Substitutions in a minibinder against an ECF sigma factor

The target is an RNA polymerase sigma-70 factor of the ECF subfamily, from Cytophagales.

Target sequence: MGSEISVDERLLIQQAKSDPAHFRVLYDLYFEEILRFIVRRVGEVEQAKDLSQQVFLKALLGLKTYVYKDIPFSSYLYRIAANECHQYFRDSTKVRFVTMDVEIQASLFSELEQESNSRESDLTLLKKALDGVSDQELLLIELRFFEKRGFKEIGFILNVTENLAKVRTYRLLKKLKSVIENSHEK

Starting binder sequence: MTPLDRVMEAFSEIRAAVFDGDPDAYERALRKFRRAINDYAAARRAEYGPEGWEAVIRGLDPDYRRRR

Predicted structure:
Amino acid sequence: MGSEISVDERLLIQQAKSDPAHFRVLYDLYFEEILRFIVRRVGEVEQAKDLSQQVFLKALLGLKTYVYKDIPFSSYLYRIAANECHQYFRDSTKVRFVTMDVEIQASLFSELEQESNSRESDLTLLKKALDGVSDQELLLIELRFFEKRGFKEIGFILNVTENLAKVRTYRLLKKLKSVIENSHEK
Amino acid sequence: MTPLDRVMEAFSEIRAAVFDGDPDAYERALRKFRRAINDYAAARRAEYGPEGWEAVIRGLDPDYRRRR
Repeated sequence: MGSEISVDERLLIQQAKSDPAHFRVLYDLYFEEILRFIVRRVGEVEQAKDLSQQVFLKALLGLKTYVYKDIPFSSYLYRIAANECHQYFRDSTKVRFVTMDVEIQASLFSELEQESNSRESDLTLLKKALDGVSDQELLLIELRFFEKRGFKEIGFILNVTENLAKVRTYRLLKKLKSVIENSHEK
Repeated sequence: MTPLDRVMEAFSEIRAAVFDGDPDAYERALRKFRRAINDYAAARRAEYGPEGWEAVIRGLDPDYRRRR
């Protein structure tokens, strides 16, 4: 009987492994989150829908060998989605897309702290700086600040240690801060 | 039958086609699956309306959001 207060995601995953009909719960729970992640990267909703279809198909087919890692199942979906987006850009001449709302912009500028005298041009500089980072570096920023993932999750998604994910992220922030500060040399 | 019911039905058909070793059934089930996911997305979008859908997926291409 489903009267338990803490519906453990681990239990949901085990049920879905045994009976694919139970994948319904995981699909419904994460559909919008994954679509949003892809839309922000590819910029076009119809293309993002196609990639999302591949993500969930691969997740269902791979569920058999999925091992619960004491992290949200969404991290597994993000790993697949990041790989699908990477393949999409590698197989085409399409330009990667960076979409930031005001709250994401504010959060990222706060982490760059040397921006205390903000200027209208700082957003333009930030966008240019982000255009210059590698795809892997951009993914770190997107996972950390756009999707608000912890470093344990990011490590899993990128197949690196939690510590390495953290080190790489702060190294990248320092790089971005330097680019913006050099543009402020007045 | 809800759009989500159709997604789950397509999953079941994919499994059956794999078990039977039937590549034509597998291809049909895959097309059904892709259509069902598309219908599910459309249904969720319709439930939210234009402004709600925009809030859910933030960063939507401005050109796309106005065509609807």

Every structure and binding effect described here is computed, not measured.

Q: The parent sequence, meaning the best design so far, is at first the starting binder. Its L4, in helix 1, rests against target R24, Y27 and D28. In your opinion, does L4Y push predicted affinity up or down?

A: Down. The variant cannot be placed reliably on the target, so its contacts are unknown. Tyrosine may be too bulky for the space leucine fills.

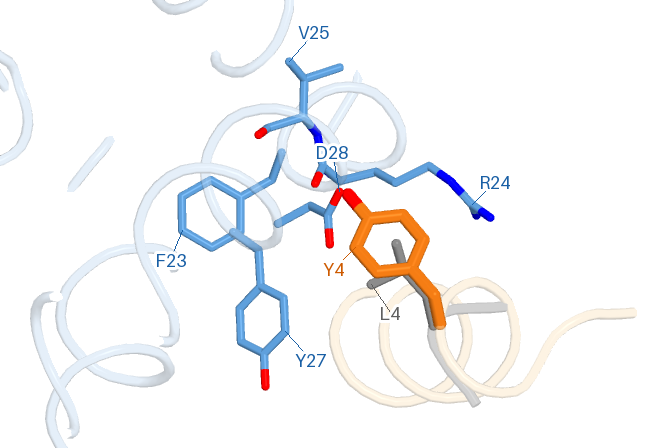
L4Y overlaid on the parent pose near target R24, Y27 and D28, with the old side chain gray, the new one orange and target residues blue. Throughout, dashed lines are the polar contacts of just the one model drawn; a bond that most other predictions lack is treated as absent in the text.

Q: Binder Y64, in helix 4, makes no lasting contact with the target. Can you tell whether Y64W affects predicted binding?

A: It seems to: modelled binding weakens, and no dependable pose emerges. The parent's contacts do not explain why.

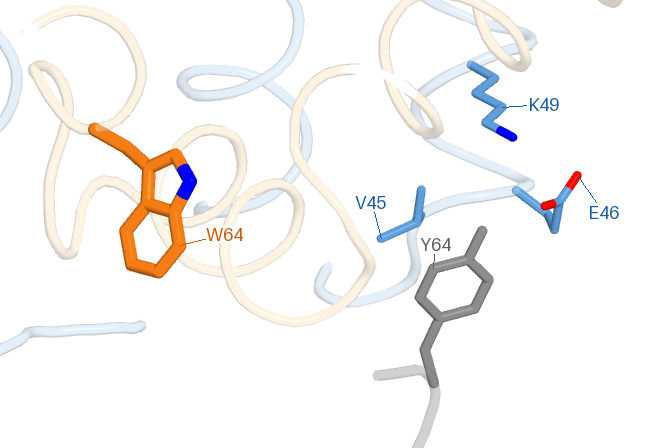
Y64W overlaid on the parent pose, with target V45, E46 and K49.

Q: In binder helix 1, L4 touches target R24, Y27 and D28, and F11 touches target F23 and L60. Binder G59, in helix 3, has no regular partner. What is your verdict on L4S/F11D/G59M: tighter, looser or the same predicted binding?

A: Looser, with the binder's position uncertain. Serine offers less packing surface, and aspartate brings charge to a hydrophobic patch. Either could hurt, but this step does not separate the substitutions.

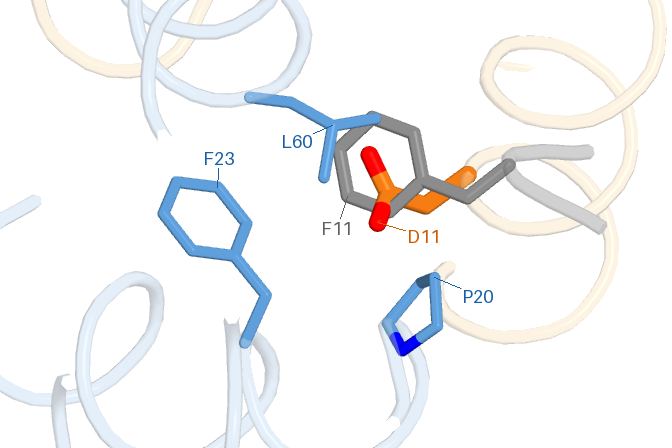
F11D overlaid on the parent pose, with target P20, F23 and L60.

Q: Binder R15, in helix 1, lies against target P20. In helix 2, I37 meets target Y27 and Q53, and R44 forms salt bridges with target D28 and E32. Is the binder predicted to be worse after R15M/I37V/R44D than the parent sequence is?

A: Yes, it is expected to bind worse, and its contacts cannot be read with confidence. Aspartate facing two acidic residues is a plausible cause, though the other substitutions may contribute.

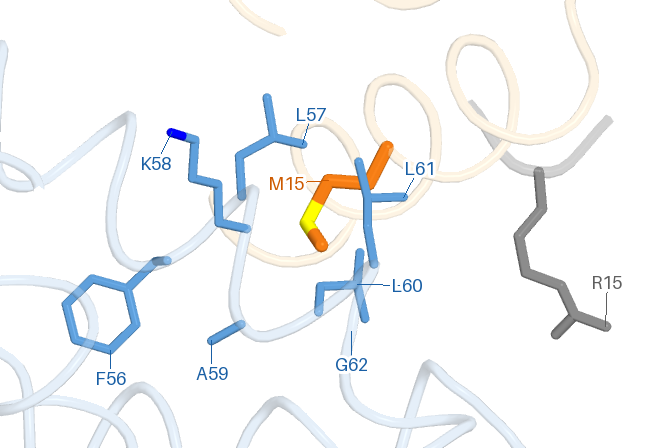
R15M overlaid on the parent pose, with target F56 through G62.

Q: Binder Y40, in helix 2, sits against target Y27 and F31 and hydrogen-bonds to target D28. Do you think Y40L moves predicted affinity up or down?

A: Down, leaving no trustworthy model of the complex. Leucine is hydrophobic but has neither ring nor hydroxyl, which suggests that this site needs aromatic packing, the hydrogen bond or both.

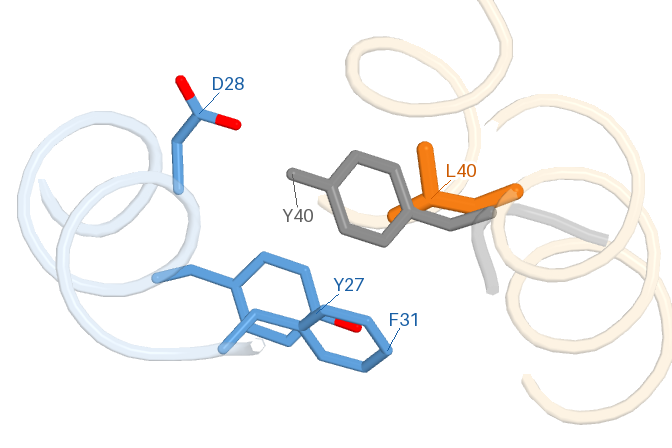
Y40L overlaid on the parent pose, with target Y27, D28 and F31.

Q: In binder helix 2, Y26 grazes target L61 and R44 pairs with target D28 and E32. In helix 3, R58 makes a backbone hydrogen bond to target R40. Does Y26W/R44W/R58E affect modelled binding?

A: It appears to: predicted binding weakens, and the pose is unresolved. Tryptophan cannot replace the salt bridges of binder R44, which may be part of the reason.

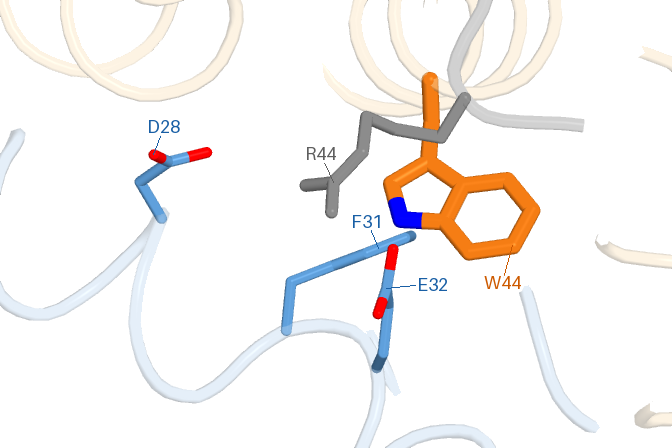
R44W overlaid on the parent pose, with target D28, F31 and E32.

Q: In binder helix 3, W53 leans on target L35 and R58 has its backbone bond to target R40. Binder D61, in a loop, has no consistent contact. With W53K/R58F/D61E, is predicted binding tighter, looser or the same?

A: Looser, with no reliable placement. Lysine probably covers target L35 less well than a broad tryptophan ring does, although its effect is not isolated.

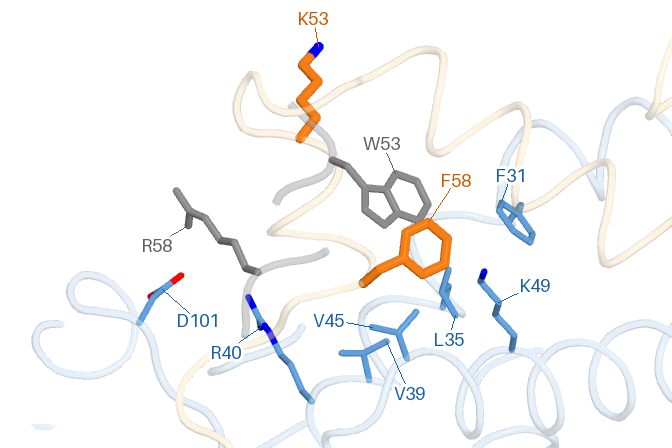
R58F and W53K overlaid on the parent pose, with target residues including F31, L35, V39 and R40.

Q: Binder F19, in helix 1, has no stable partner on the target. Does F19D make a worse predicted binder than the parent sequence?

A: No, it is predicted to bind far better. Binder D19 forms a salt bridge with target K64. Elsewhere, binder I57 gains contact with target V45, while binder A41 loses its packing against target K49. The likely benefit is that an unused hydrophobic ring gives way to a charge that complements the nearby lysine. F19D is carried forward into the parent sequence.

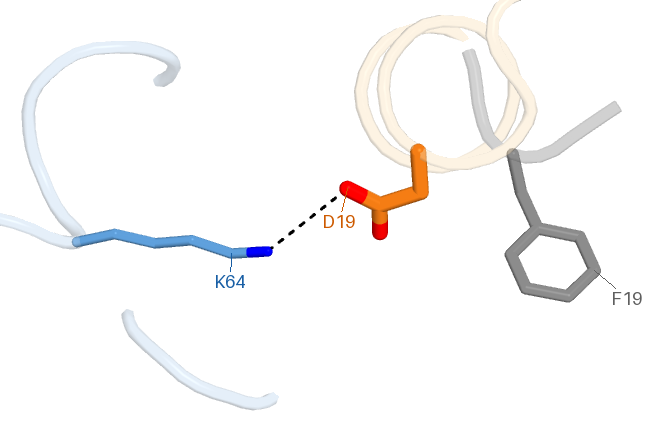
F19D with target K64.

Q: Binder V18, in helix 1, brushes target L61, and binder R44 bridges to target D28 and E32. In helix 3, I57 contacts target L35 and V45. Would you say V18F/R44K/I57T sends predicted affinity up or down?

A: Far down. Binder F18 packs against target L61, but K44, now touching target F31, keeps only the bridge to target D28, and binder T57 keeps only target V45. Other contacts shift too, with binder N38 losing its hydrogen bond to target Q53. Lysine may be unable to span both acids as arginine does, but no single substitution can take the blame.

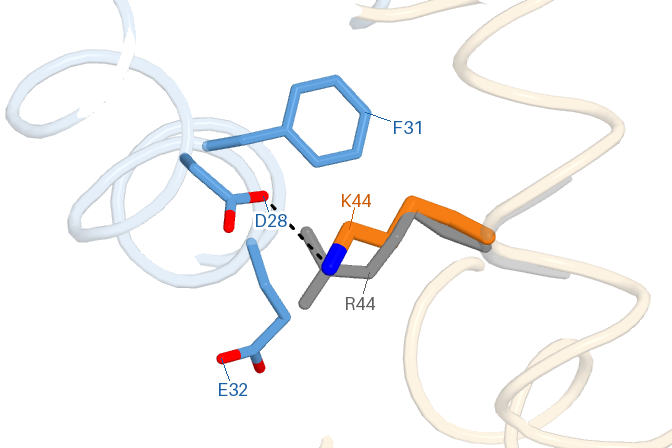
R44K with target D28, F31 and E32.

Q: Binder R65, in helix 4, has no persistent target contact in this parent. Can you tell whether R65G changes predicted binding?

A: It seems to: computed binding weakens. Glycine also has no steady partner, and hydrogen bonds disappear between binder R15 and target A16 and between binder R58 and target R40. Glycine tends to loosen helices, so the effect may be indirect.

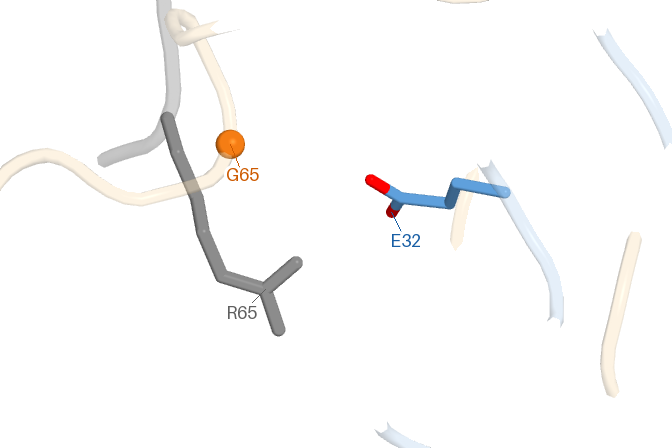
R65G with target E32.

Q: In binder helix 1, D5 forms a salt bridge with target R24, M8 touches target F23, R24 and Y27, and F11 nestles among target F23, Y27, F56 and L60. Your verdict on D5L/M8F/F11Y: tighter, looser or the same in prediction?

A: Much looser, and no convincing pose remains. Removing a salt bridge while enlarging two packed side chains could cost both attraction and fit, in unknown shares.

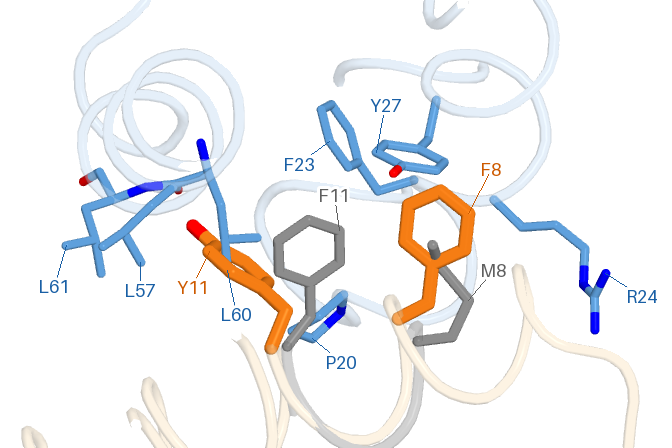
F11Y and M8F overlaid on the parent pose, with target residues including F23, R24, Y27 and L60.

Q: Binder P62, in a loop, only skims target E103. Is the binder expected to be worse after P62Y than the parent sequence is?

A: Yes, modelled binding is worse. Tyrosine finds no lasting contact, binder D61 comes close to the like-charged target D101, and binder R58 and G59 lose their backbone bonds to target R40. Proline may help by holding the loop in shape.

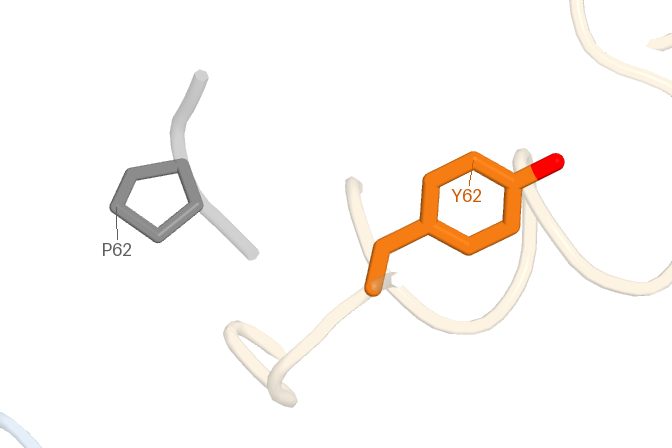
P62Y, with the parent binder overlaid on the variant's pose.

Q: Binder I37, in helix 2, rests on target Y27 and Q53. In your view, does I37L push predicted affinity up or down?

A: Down. Leucine keeps both partners, but binder A41 loses its packing against target F31, and binder R58 its bond to target R40. The differently branched side chain may shift how the helices sit.

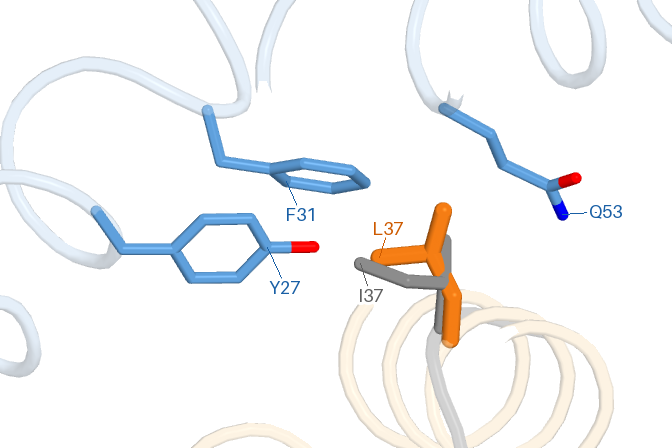
I37L with target Y27, F31 and Q53.

Q: In this parent, binder R15 hydrogen-bonds to the backbone of target A16 and K17 and lies against target P20 and the like-charged K64. Does R15F affect predicted binding?

A: It seems to: modelled binding weakens sharply, and the pose becomes uncertain. A phenylalanine side chain cannot donate those hydrogen bonds, a loss that probably outweighs any relief from charge repulsion.

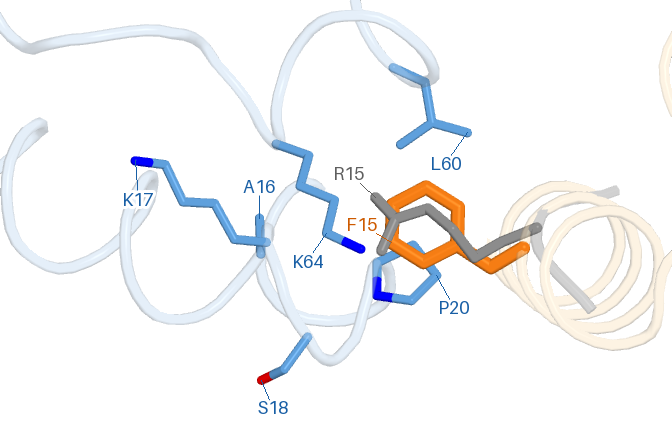
R15F with target residues including A16, K17, P20 and K64.

Q: Binder I37 touches target Y27 and Q53, binder G59 makes a backbone bond to target R40, and L60, in the binder loop after helix 3, touches target D101. What is your verdict on I37A/G59Y/L60N: tighter, looser or the same predicted binding?

A: Much tighter. Binder A37 keeps only target Q53, Y59 lightly touches target R40 and D101, and N60 packs against and hydrogen-bonds to target R36. Binder R44 adds contacts with target F31 and the D28 backbone, and binder M8 reaches target A21, while binder F33 and I57 release target L57 and V45, respectively. A smaller residue may let helix 2 settle, and asparagine may suit its polar surroundings, but neither is tested alone. All three substitutions join the parent sequence.

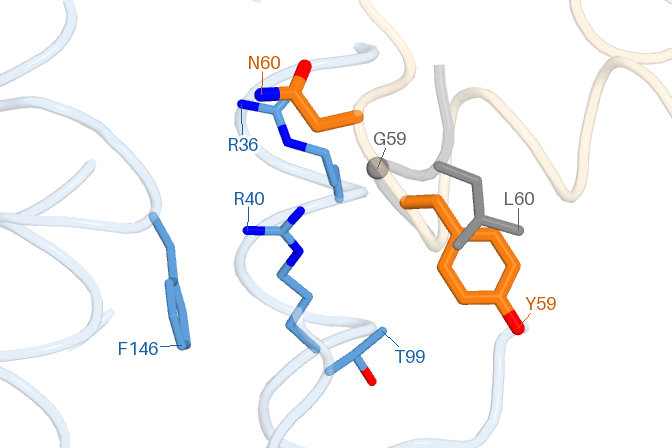
L60N and G59Y, with the parent binder overlaid on the variant's pose beside target R36, R40, T99 and F146.

Q: Binder N38, in helix 2, hydrogen-bonds to target Q53. Binder R44 engages target D28, F31 and E32, and binder R65 now forms a salt bridge with target E32. Does N38L/R44M/R65K make a worse predicted binder than the parent sequence?

A: Yes, it is expected to bind far worse, with no dependable pose. Leucine and methionine cannot make the polar side-chain contacts they replace, a likely cause, though the lysine may also matter.

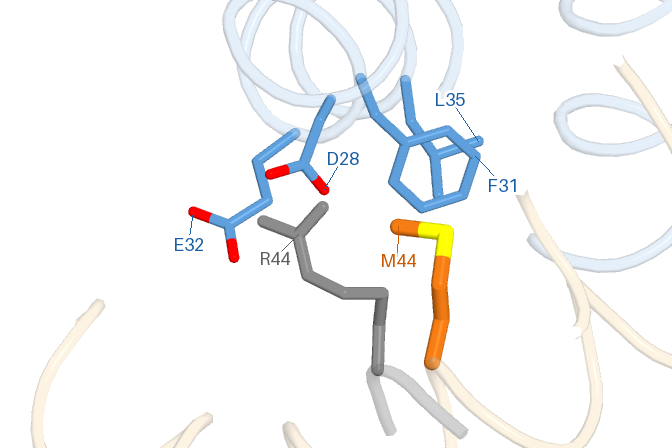
R44M overlaid on the parent pose, with target D28, F31, E32 and L35.

Q: Binder S12, in helix 1, just reaches target P20 and A21. In helix 2, F33 lies on target Q53, and A41 grazes target F31 and K49. Do you expect S12Y/F33Q/A41I to move predicted affinity up or down?

A: Down. Binder Y12 packs against target P20 and L60, Q33 hydrogen-bonds to target Q53, and I41 presses on target F31 and K49. Among other shifts, binder R15 gains target L61 but loses its bond to A16 and its packing against P20. Tyrosine may displace that arginine, though the cause is not isolated.

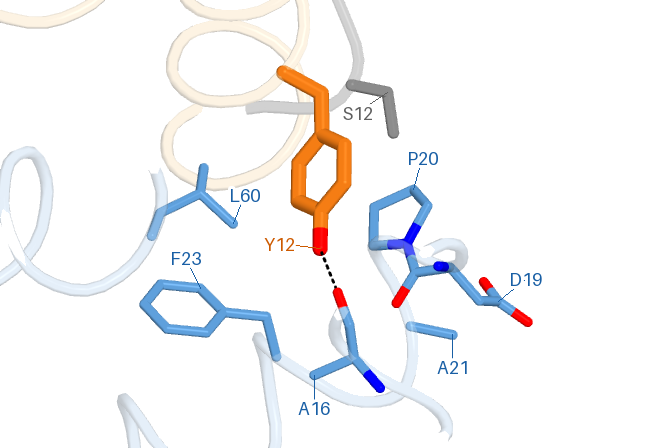
S12Y with target residues including A16, P20, A21 and L60.

The best design of the series carries F19D/I37A/G59Y/L60N. It is predicted to bind far better than the start, and its interface is modelled with confidence.

Final binder sequence: MTPLDRVMEAFSEIRAAVDDGDPDAYERALRKFRRAANDYAAARRAEYGPEGWEAVIRYNDPDYRRRR

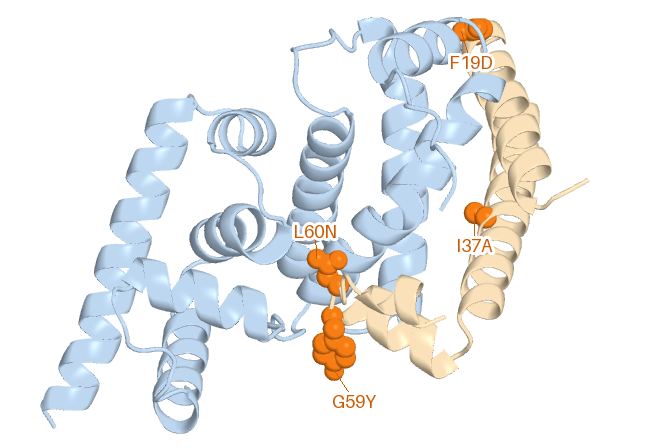
The whole final complex, with the target pale blue, the binder pale orange and side chains that differ from the start as orange spheres.

The predictions favor a binder whose helix 1 lays hydrophobic L4, M8, F11 and I14 over the patch around target F23, Y27, L57 and L60. Beside that patch, they favor arginine at binder position 15 to bond with the target backbone, and aspartate at 19 to pair with target K64.

In helix 2, they favor tyrosine at 40 against target Y27, D28 and F31, and arginine at 44 between target D28 and E32, although that arginine is only ever replaced alongside other residues. The best model also has binder N38 bonding to target Q53 and the hydrophobic binder W53 and I57 covering target L35. Small A37, aromatic Y59 and polar N60 in the binder are supported as a set.

The predictions argue against removing these polar partners, putting charge or extra bulk into the hydrophobic contacts of helix 1, and assuming that a residue with little target contact is free to change.